Q: What chemical problem does this site on ribonuclease VapC, from Comamonadaceae, pose for a minibinder?

A: Its largely helical surface mixes greasy side chains with charged ones. A binder must cover the former without burying the latter away from water or a polar partner. The structures and binding effects we discuss are all computer predictions, not measurements.

Q: The target sequence is: MTELVVVDASVLLAIALPDPQANKDYAMALLFAIDKGDVIPVLTHLCHHEVAAKLVRKVRGQVITAAKARAFFDLLADISFQHVVDIRDAQTLYADAMKLGCGSYDGAYVRAALDHNAQLATLDKKLFPHLAANGVERWVP

The 65-residue starting binder, our first working design, is: MSPDNPILDKWIEYYRERRREIRRLGGRASAEMRERLAKMRRRLKFLIDQMPEEERERQMKLFEA

Predicted starting complex, target first:
């Protein structure tokens, strides 16, 4: 049975950056589920910005090399993500975040999961209460 | 974490089973099947290359066997 799963930047970044092994295992389990066809991964446009911004900082800070960042982006290019088109203006995003009870960046992920009737894969513990409050199930392996 | 059965080892074995299946089918294996295997091979290679040196060598041998 194939499930739609919205993917948070923290999960993708666990593959690219130094991170505790448990986080890397979670991210690898998701990638494995995608390879098996059990999961269709869904990305918000915000997720692309967050990944790009983090990797710019980590390459400039010499945490990883530019070559490693490129190899990681090559890996992402091979994944068939379903992309969320989100053209909501600032007022609409603000109102939705207020309704969901979280920040607007977190709200974009929560709303994407609700709209797609999807679980959310995330390693960001600050996001967990917002998932619970809005009836979004966190994906687990 | 599962120290007895690491996720990457499980994924490598899954890949090898799919590779054997495609080899058995030969020309009857669809282009889609071959493409999925090729994508899986690329992802596994990236992940194995990220492992510590001694684990990397073991996993690469398993992957290629």
């Amino acid at each position: 049975m194939t499930e739609l799963v919205v993917v948070d930047a923290s999960v993708l970044l666990a593959i690219a950056l130094p991170d505790p092994q448990a986080n890397k295992d979670y991210a690898m389990a998701l990638l494995f589920a995608i390879d098996k066809g059990d999961v269709i991964p869904v990305l918000t446009h915000l997720c692309h910005h967050e990944v790009a911004a983090k990797l710019v900082r980590k390459v400039r800070g010499q945490v990883i090399t530019a070559a490693k960042a490129r190899a990681f982006f090559d890996l992402l290019a091979d994944i068939s993500f379903q992309h969320v088109v989100d053209i909501r203006d600032a007022q609409t995003l603000y109102a939705d975040a207020m309704k969901l009870g979280c920040g607007s960046y977190d709200g974009a992920y929560v709303r994407a999961a609700l709209d797609h009737n999807a679980q959310l894969a995330t390693l960001d513990k600050k996001l967990f209460p917002h998932l619970a409050a809005n009836g979004v199930e966190r994906w687990v392996p | 974490m599962s120290p007895d059965n690491p996720i990457l080892d499980k994924w490598i074995e899954y890949y090898r089973e799919r590779r054997r299946e495609i080899r058995r089918l030969g020309g009857r294996a669809s282009a889609e099947m071959r493409e999925r295997l090729a994508k899986m091979r690329r992802r596994l290679k990236f992940l194995i290359d990220q492992m510590p040196e001694e684990e990397r060598e073991r996993q690469m041998k398993l992957f290629e066997a």

One variant changes binder arginine 42 to glutamate and glutamine 50 to alanine. Arg42 forms a salt bridge with target Asp78, and Gln50 hydrogen-bonds to target Lys68. Is it predicted to retain less affinity than the working design?

A: Yes, it retains less. Neither new residue keeps a steady contact, and binder Trp11 loses target Met28. Glutamate probably repels the aspartate, while alanine has no side-chain hydrogen bond to offer.

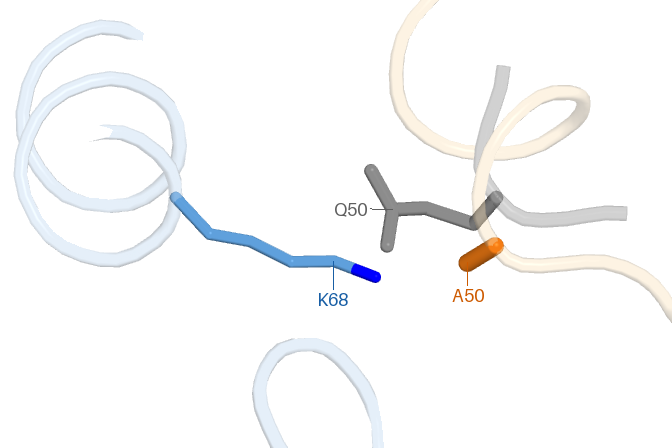
Glutamine 50 to alanine near target Lys68, with the old side chain gray, the new one orange and target residues blue. Dashes in these pictures mark polar contacts in a single prediction; the text counts only contacts that most of the models share.

Q: On the binder's second helix, Met40 rests against target Asp35, while Arg43 bridges to that aspartate and contacts target Leu75 and the Asp78 backbone. Verdict on methionine 40 to phenylalanine with arginine 43 to tyrosine?

A: Strongly detrimental, in the prediction. No reliable bound structure emerges. Trading a salt bridge for bulky rings beside an acidic residue may be responsible.

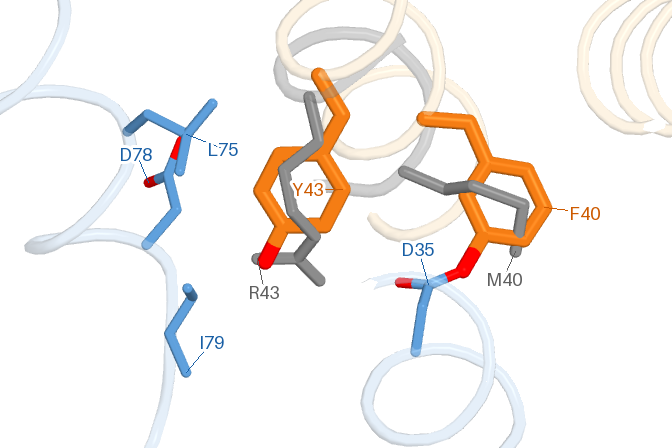
Arginine 43 to tyrosine and methionine 40 to phenylalanine, near target Asp35, Leu75 and Asp78.

Q: Tyr14, on the binder's first helix, lies against target Phe32 and Lys36; binder Arg36 only grazes target Asp35. Does tyrosine 14 to isoleucine with arginine 36 to tryptophan improve or worsen binding?

A: It is predicted to worsen it. Trp36 hydrogen-bonds to target Asp35, but binder Trp11 loses its own bond there, and Ile14 has no lasting contact. Isoleucine probably lacks the ring's reach.

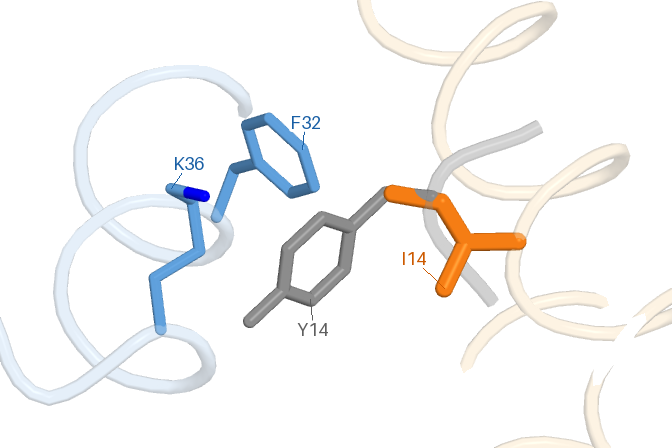
Tyrosine 14 to isoleucine, beside target Phe32 and Lys36.

Q: Binder Trp11 covers target Met28, Leu31 and Phe32 and hydrogen-bonds to Asp35. Does tryptophan 11 to leucine, with tyrosine 14 to glutamate beside target Phe32, strengthen the hold?

A: No, predicted binding gets far weaker, with no dependable placement. Removing both rings likely leaves much of that greasy surface uncovered.

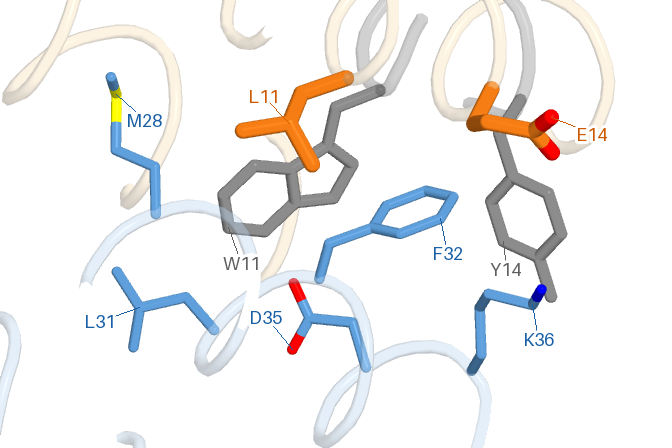
Tryptophan 11 to leucine and tyrosine 14 to glutamate, near target Met28, Leu31, Phe32, Asp35 and Lys36.

Q: Binder Ile7 sits on target Asp25, Met28, Ala29 and Phe32. Does isoleucine 7 to asparagine, again with tryptophan 11 to leucine, retain less affinity?

A: Yes, far less is predicted, and the binder's position is again uncertain. The shared Leu11 is a suspect, though polar asparagine could also suit this patch poorly.

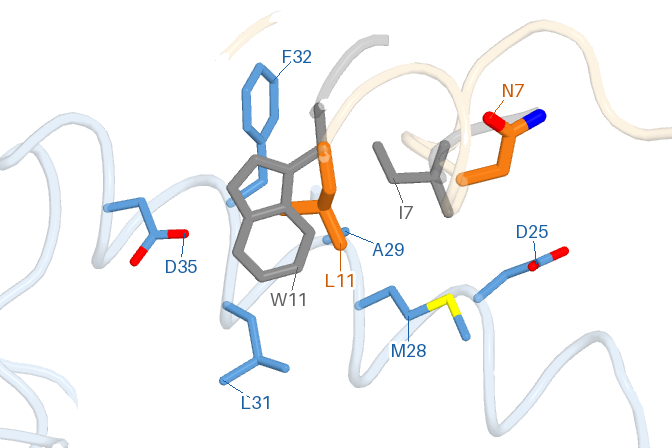
Tryptophan 11 to leucine and isoleucine 7 to asparagine, near target Met28, Ala29, Phe32 and Asp35.

Q: Binder Lys10 brushes target Phe32, and binder Phe46 nestles among target Ile15, Ala71, Phe72 and Leu75. Verdict on lysine 10 to leucine with phenylalanine 46 to leucine?

A: Predicted to be very detrimental, leaving no trustworthy complex. Leucine at 46 probably underfills that hydrophobic pocket, although the replacement at 10 may contribute.

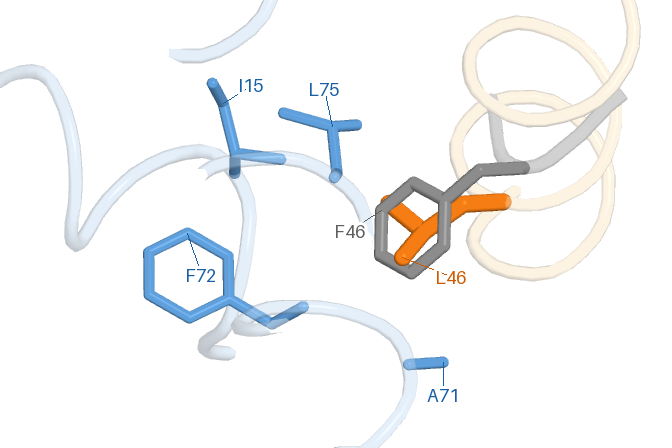
Phenylalanine 46 to leucine, among target Ile15, Ala71, Phe72 and Leu75.

Q: Back to Ile7, on the target's Met28 patch, and Met40, against target Asp35. Can you tell me whether isoleucine 7 to valine with methionine 40 to tyrosine helps or hurts?

A: It hurts predicted binding greatly. Val7 keeps target Met28 and Ala29 but loses Asp25 and Phe32, while Tyr40 hydrogen-bonds to the Asp35 backbone. The contacts hardly explain so large a drop; the ring may be awkward at 40.

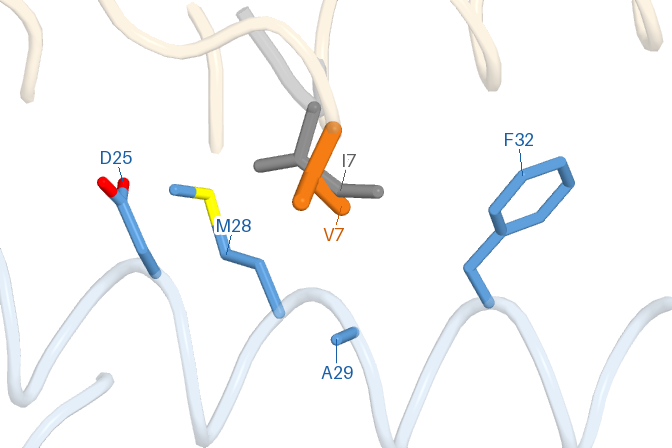
Isoleucine 7 to valine, near target Asp25, Met28, Ala29 and Phe32.

Q: Binder Arg43 spans target Asp35 and Asp78, and Phe46 occupies the pocket by target Phe72. Does arginine 43 to histidine with phenylalanine 46 to tyrosine strengthen binding?

A: Yes, predicted binding strengthens, and this becomes the working design. His43 hydrogen-bonds to both aspartates and leans on target Leu75, while Tyr46 keeps the pocket contacts. Binder Trp11 loses target Met28 and its bond to Asp35. A compact polar ring may fit well between the acids, but the credit belongs to the pair.

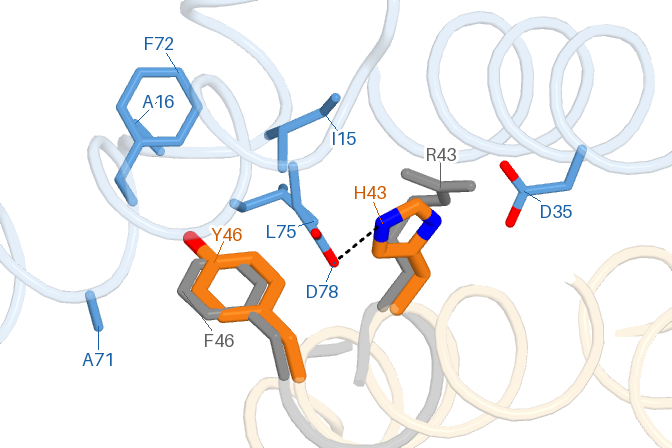
Phenylalanine 46 to tyrosine and arginine 43 to histidine, near target Ile15, Asp35, Phe72, Leu75 and Asp78.

Q: Binder Leu8 and Leu47 both touch target Met28. Does leucine 8 to phenylalanine with leucine 47 to methionine retain less affinity?

A: No, predicted affinity is about the same, so the working design stands. Phe8 keeps target Met28, Met47 only skims Ile15 and Leu31, and binder Trp11 regains its lost contacts. Small gains and losses may cancel.

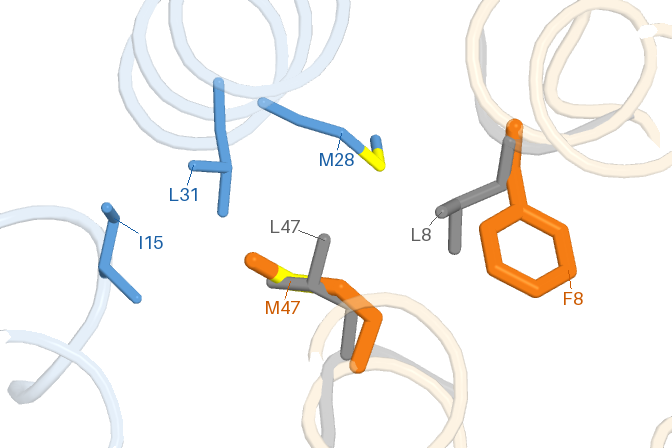
Leucine 47 to methionine and leucine 8 to phenylalanine, near target Ile15, Met28 and Leu31.

Q: With Lys10 at the edge of target Phe32 and Met40 on target Asp35, what is the verdict on lysine 10 to histidine with methionine 40 to leucine?

A: Detrimental, as modelled. His10 settles against Phe32 and Leu40 still meets Asp35, so the contacts don't account for the loss.

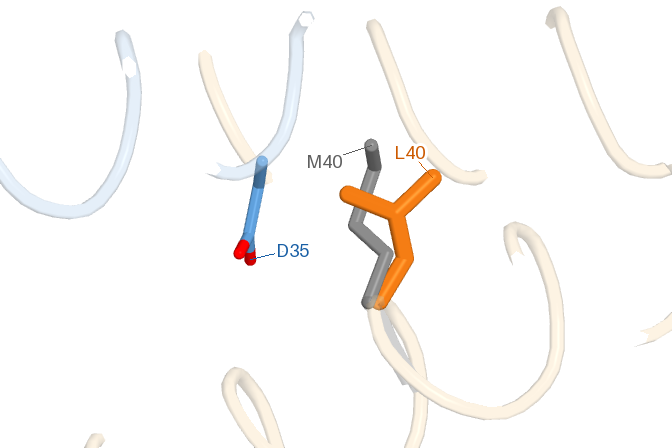
Methionine 40 to leucine, beside target Asp35.

Q: Binder Arg42 pairs with target Asp78, and Tyr46 fills the hydrophobic pocket. Does arginine 42 to asparagine with tyrosine 46 to phenylalanine improve or worsen binding?

A: The prediction is that it worsens it. Phe46 keeps the pocket contacts. Asn42 offers Asp78 a hydrogen bond in place of the salt bridge, and binder His43 loses its bond to that aspartate. The missing charge is a plausible cause, though the missing hydroxyl could matter too.

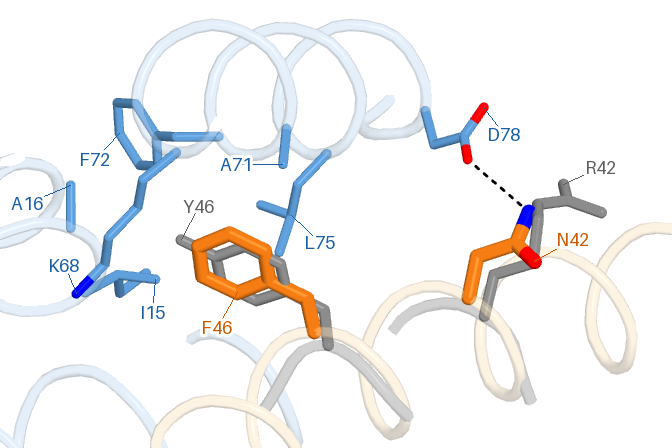
Tyrosine 46 to phenylalanine and arginine 42 to asparagine, near target Ile15, Phe72, Leu75 and Asp78.

Q: Trp11 now lies on target Leu31, Phe32 and Asp35, while Pro52, in a binder loop, has no steady contact. Does tryptophan 11 to tyrosine with proline 52 to glycine strengthen the hold?

A: No, predicted binding stays roughly where it was, and neither is kept. Tyr11 covers the same residues and hydrogen-bonds to Asp35; Gly52 stays clear of the target. Tyrosine seems an adequate substitute.

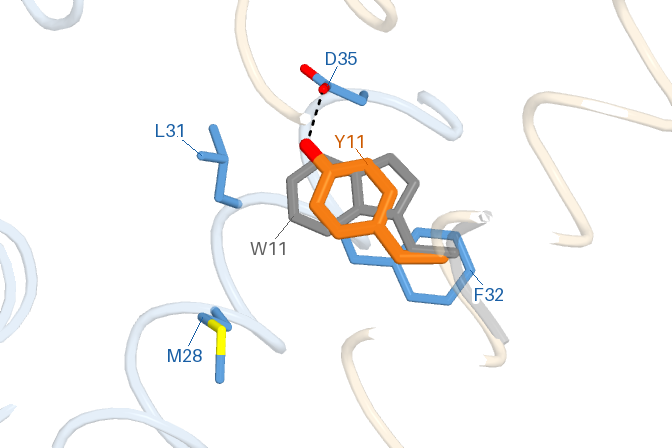
Tryptophan 11 to tyrosine, near target Met28, Leu31, Phe32 and Asp35.

Q: Tyr46 sits in the pocket, and Met51, in the binder loop, makes no regular contact. Does tyrosine 46 to threonine with methionine 51 to tyrosine retain less affinity?

A: Yes, less is expected. Thr46 reaches only target Leu75, and Tyr51 merely grazes target Gln21 and Met28. Threonine is probably too short for the pocket.

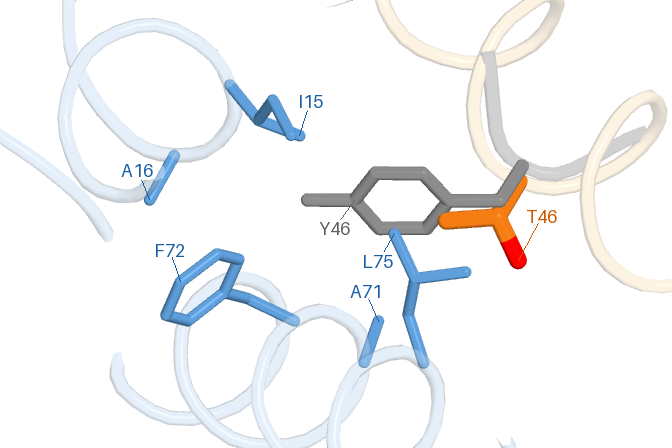
Tyrosine 46 to threonine, among target Ile15, Ala71, Phe72 and Leu75.

Q: Verdict on leucine 8 to phenylalanine, at target Met28, with tyrosine 46 to histidine in that same pocket?

A: Severely detrimental, by prediction. Phe8 holds Met28, but His46 keeps only target Leu75. Since Phe8 was tolerated earlier, the smaller, more polar ring at 46 is the likelier cause.

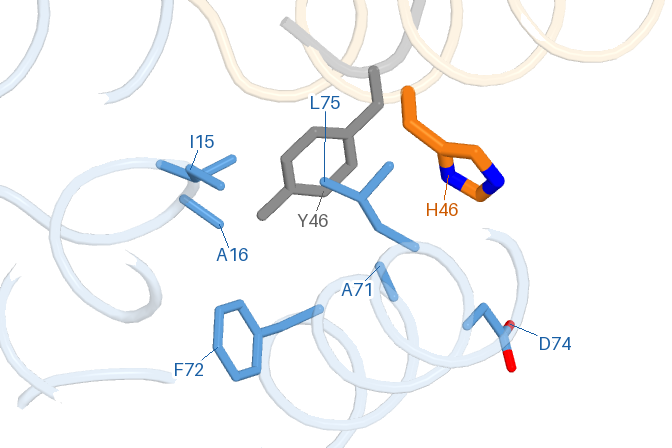
Tyrosine 46 to histidine, among target Ile15, Ala71, Phe72 and Leu75.

Q: Leu8 touches target Met28, and Trp11 covers target Leu31, Phe32 and Asp35. Can you tell me whether leucine 8 to methionine with tryptophan 11 to tyrosine improves or worsens binding?

A: It improves predicted binding, and both enter the working design. Met8 stays on Met28, binder Met51 joins it there, and Tyr11 hydrogen-bonds to Asp35. Flexible methionine may pack more snugly. Tyr11 was neutral alongside Gly52, which hints at a role for Met8 without isolating it.

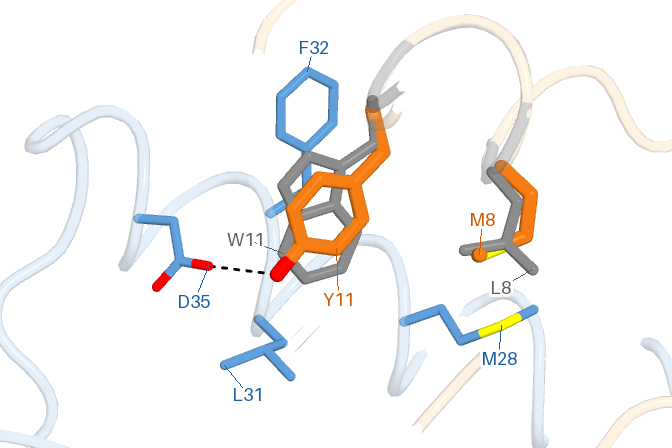
Tryptophan 11 to tyrosine and leucine 8 to methionine, near target Met28, Leu31, Phe32 and Asp35.

Q: Ile7 now contacts target Met28 and Ala29, and Met40 still meets target Asp35. Does isoleucine 7 to valine with methionine 40 to threonine strengthen binding?

A: No, the prediction barely moves, so the working design stays. Val7 keeps both contacts and adds target Asp25, while Thr40 hardly reaches Asp35. That suggests Tyr40 was the main trouble in the earlier valine variant, although the surrounding design has changed.

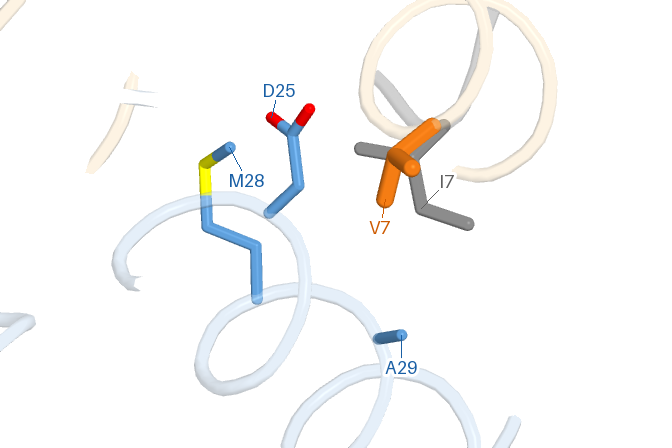
Isoleucine 7 to valine, near target Asp25, Met28 and Ala29.

Q: Lys10 now rests on target Phe32, as does Tyr14, which also touches target Lys36. Does lysine 10 to phenylalanine with tyrosine 14 to phenylalanine retain less affinity?

A: Yes, it is predicted to retain less. Both rings keep those contacts, while binder His43 shifts its bond from the side chain of target Asp78 to the backbone. The cause is unclear; these positions may prefer some polarity.

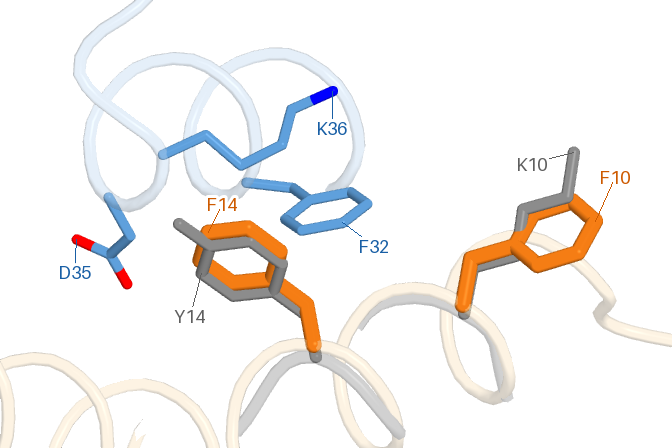
Tyrosine 14 to phenylalanine and lysine 10 to phenylalanine, near target Phe32, Asp35 and Lys36.

Q: Tyr14 lies across target Phe32 and Lys36, and Leu47 across target Met28 and Leu31. Verdict on tyrosine 14 to aspartate with leucine 47 to tyrosine?

A: Highly detrimental to computed binding. Asp14 keeps only Phe32. Tyr47 adds target Ile15 and a hydrogen bond to the Met28 backbone, but binder Tyr11 stops packing against Leu31 and Asp35, and binder Met51 leaves Met28. The larger ring may displace its neighbours, and aspartate is a poor cover for phenylalanine.

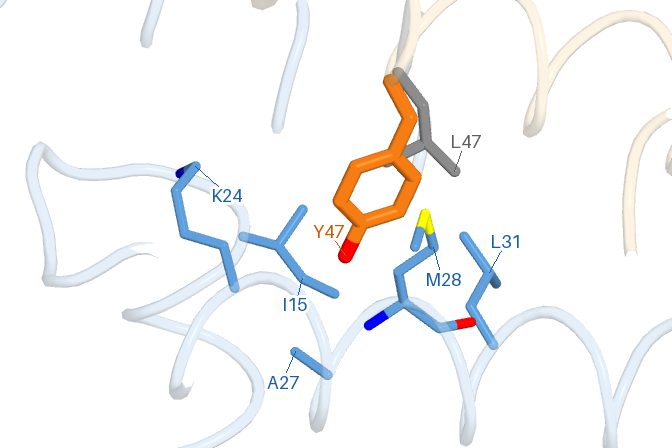
Leucine 47 to tyrosine, near target Ile15, Met28 and Leu31.

Q: Binder Ser2 has no steady contact, and Lys10 lies on target Phe32. Does serine 2 to valine with lysine 10 to glutamate improve or worsen binding?

A: Neither; it looks neutral in the prediction and is not kept. Val2 stays off the target, and Glu10 still rests on Phe32. The sign of the charge seems unimportant here.

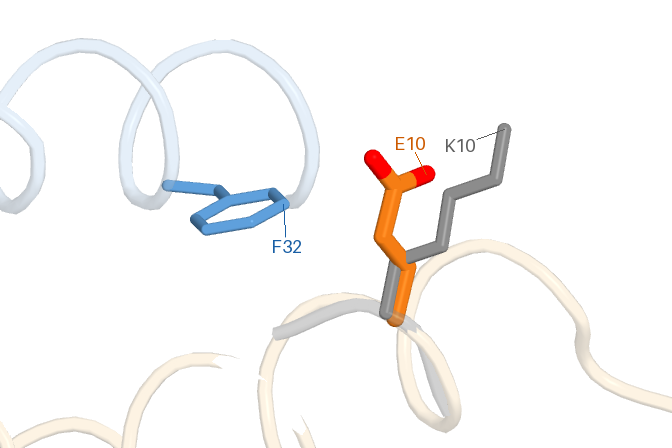
Lysine 10 to glutamate, beside target Phe32.

Q: Which design comes out best overall?

A: The one carrying Met8, Tyr11, His43 and Tyr46. It is predicted to bind far better than the start, with a confidently modelled interface.

Its sequence is: MSPDNPIMDKYIEYYRERRREIRRLGGRASAEMRERLAKMRRHLKYLIDQMPEEERERQMKLFEA

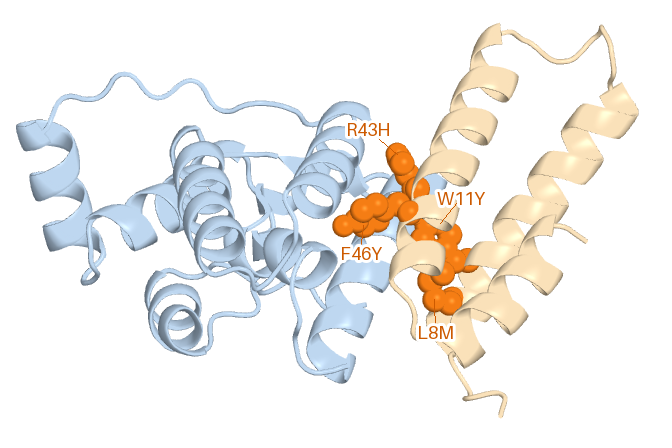
The whole final complex, with the target pale blue, the binder pale orange and side chains that differ from the start as orange spheres.

Q: What does this target want from a binder?

A: The predictions favor two helices presenting rings to its greasy patches and polar partners to its aspartates, though paired replacements make each preference an inference. On the first helix, they favor tyrosine or tryptophan at 11, covering target Leu31 and Phe32 and able to bond to Asp35, with tyrosine at 14. Hydrophobic residues at 7, 8 and 47, helped by Met51, enclose target Met28, and position 10 does best with a flexible, charged side chain.

On the second helix, they favor tyrosine or phenylalanine at 46 for the pocket of target Ile15, Ala71, Phe72 and Leu75. Histidine at 43 links target Asp35 and Asp78, and arginine at 42 supplies a salt bridge to Asp78. They disfavor shrinking the rings at 11, 14 or 46, removing the positive charge at 42, and placing bulky aromatics at 40 or tyrosine at 43 or 47, even where a new hydrogen bond appears.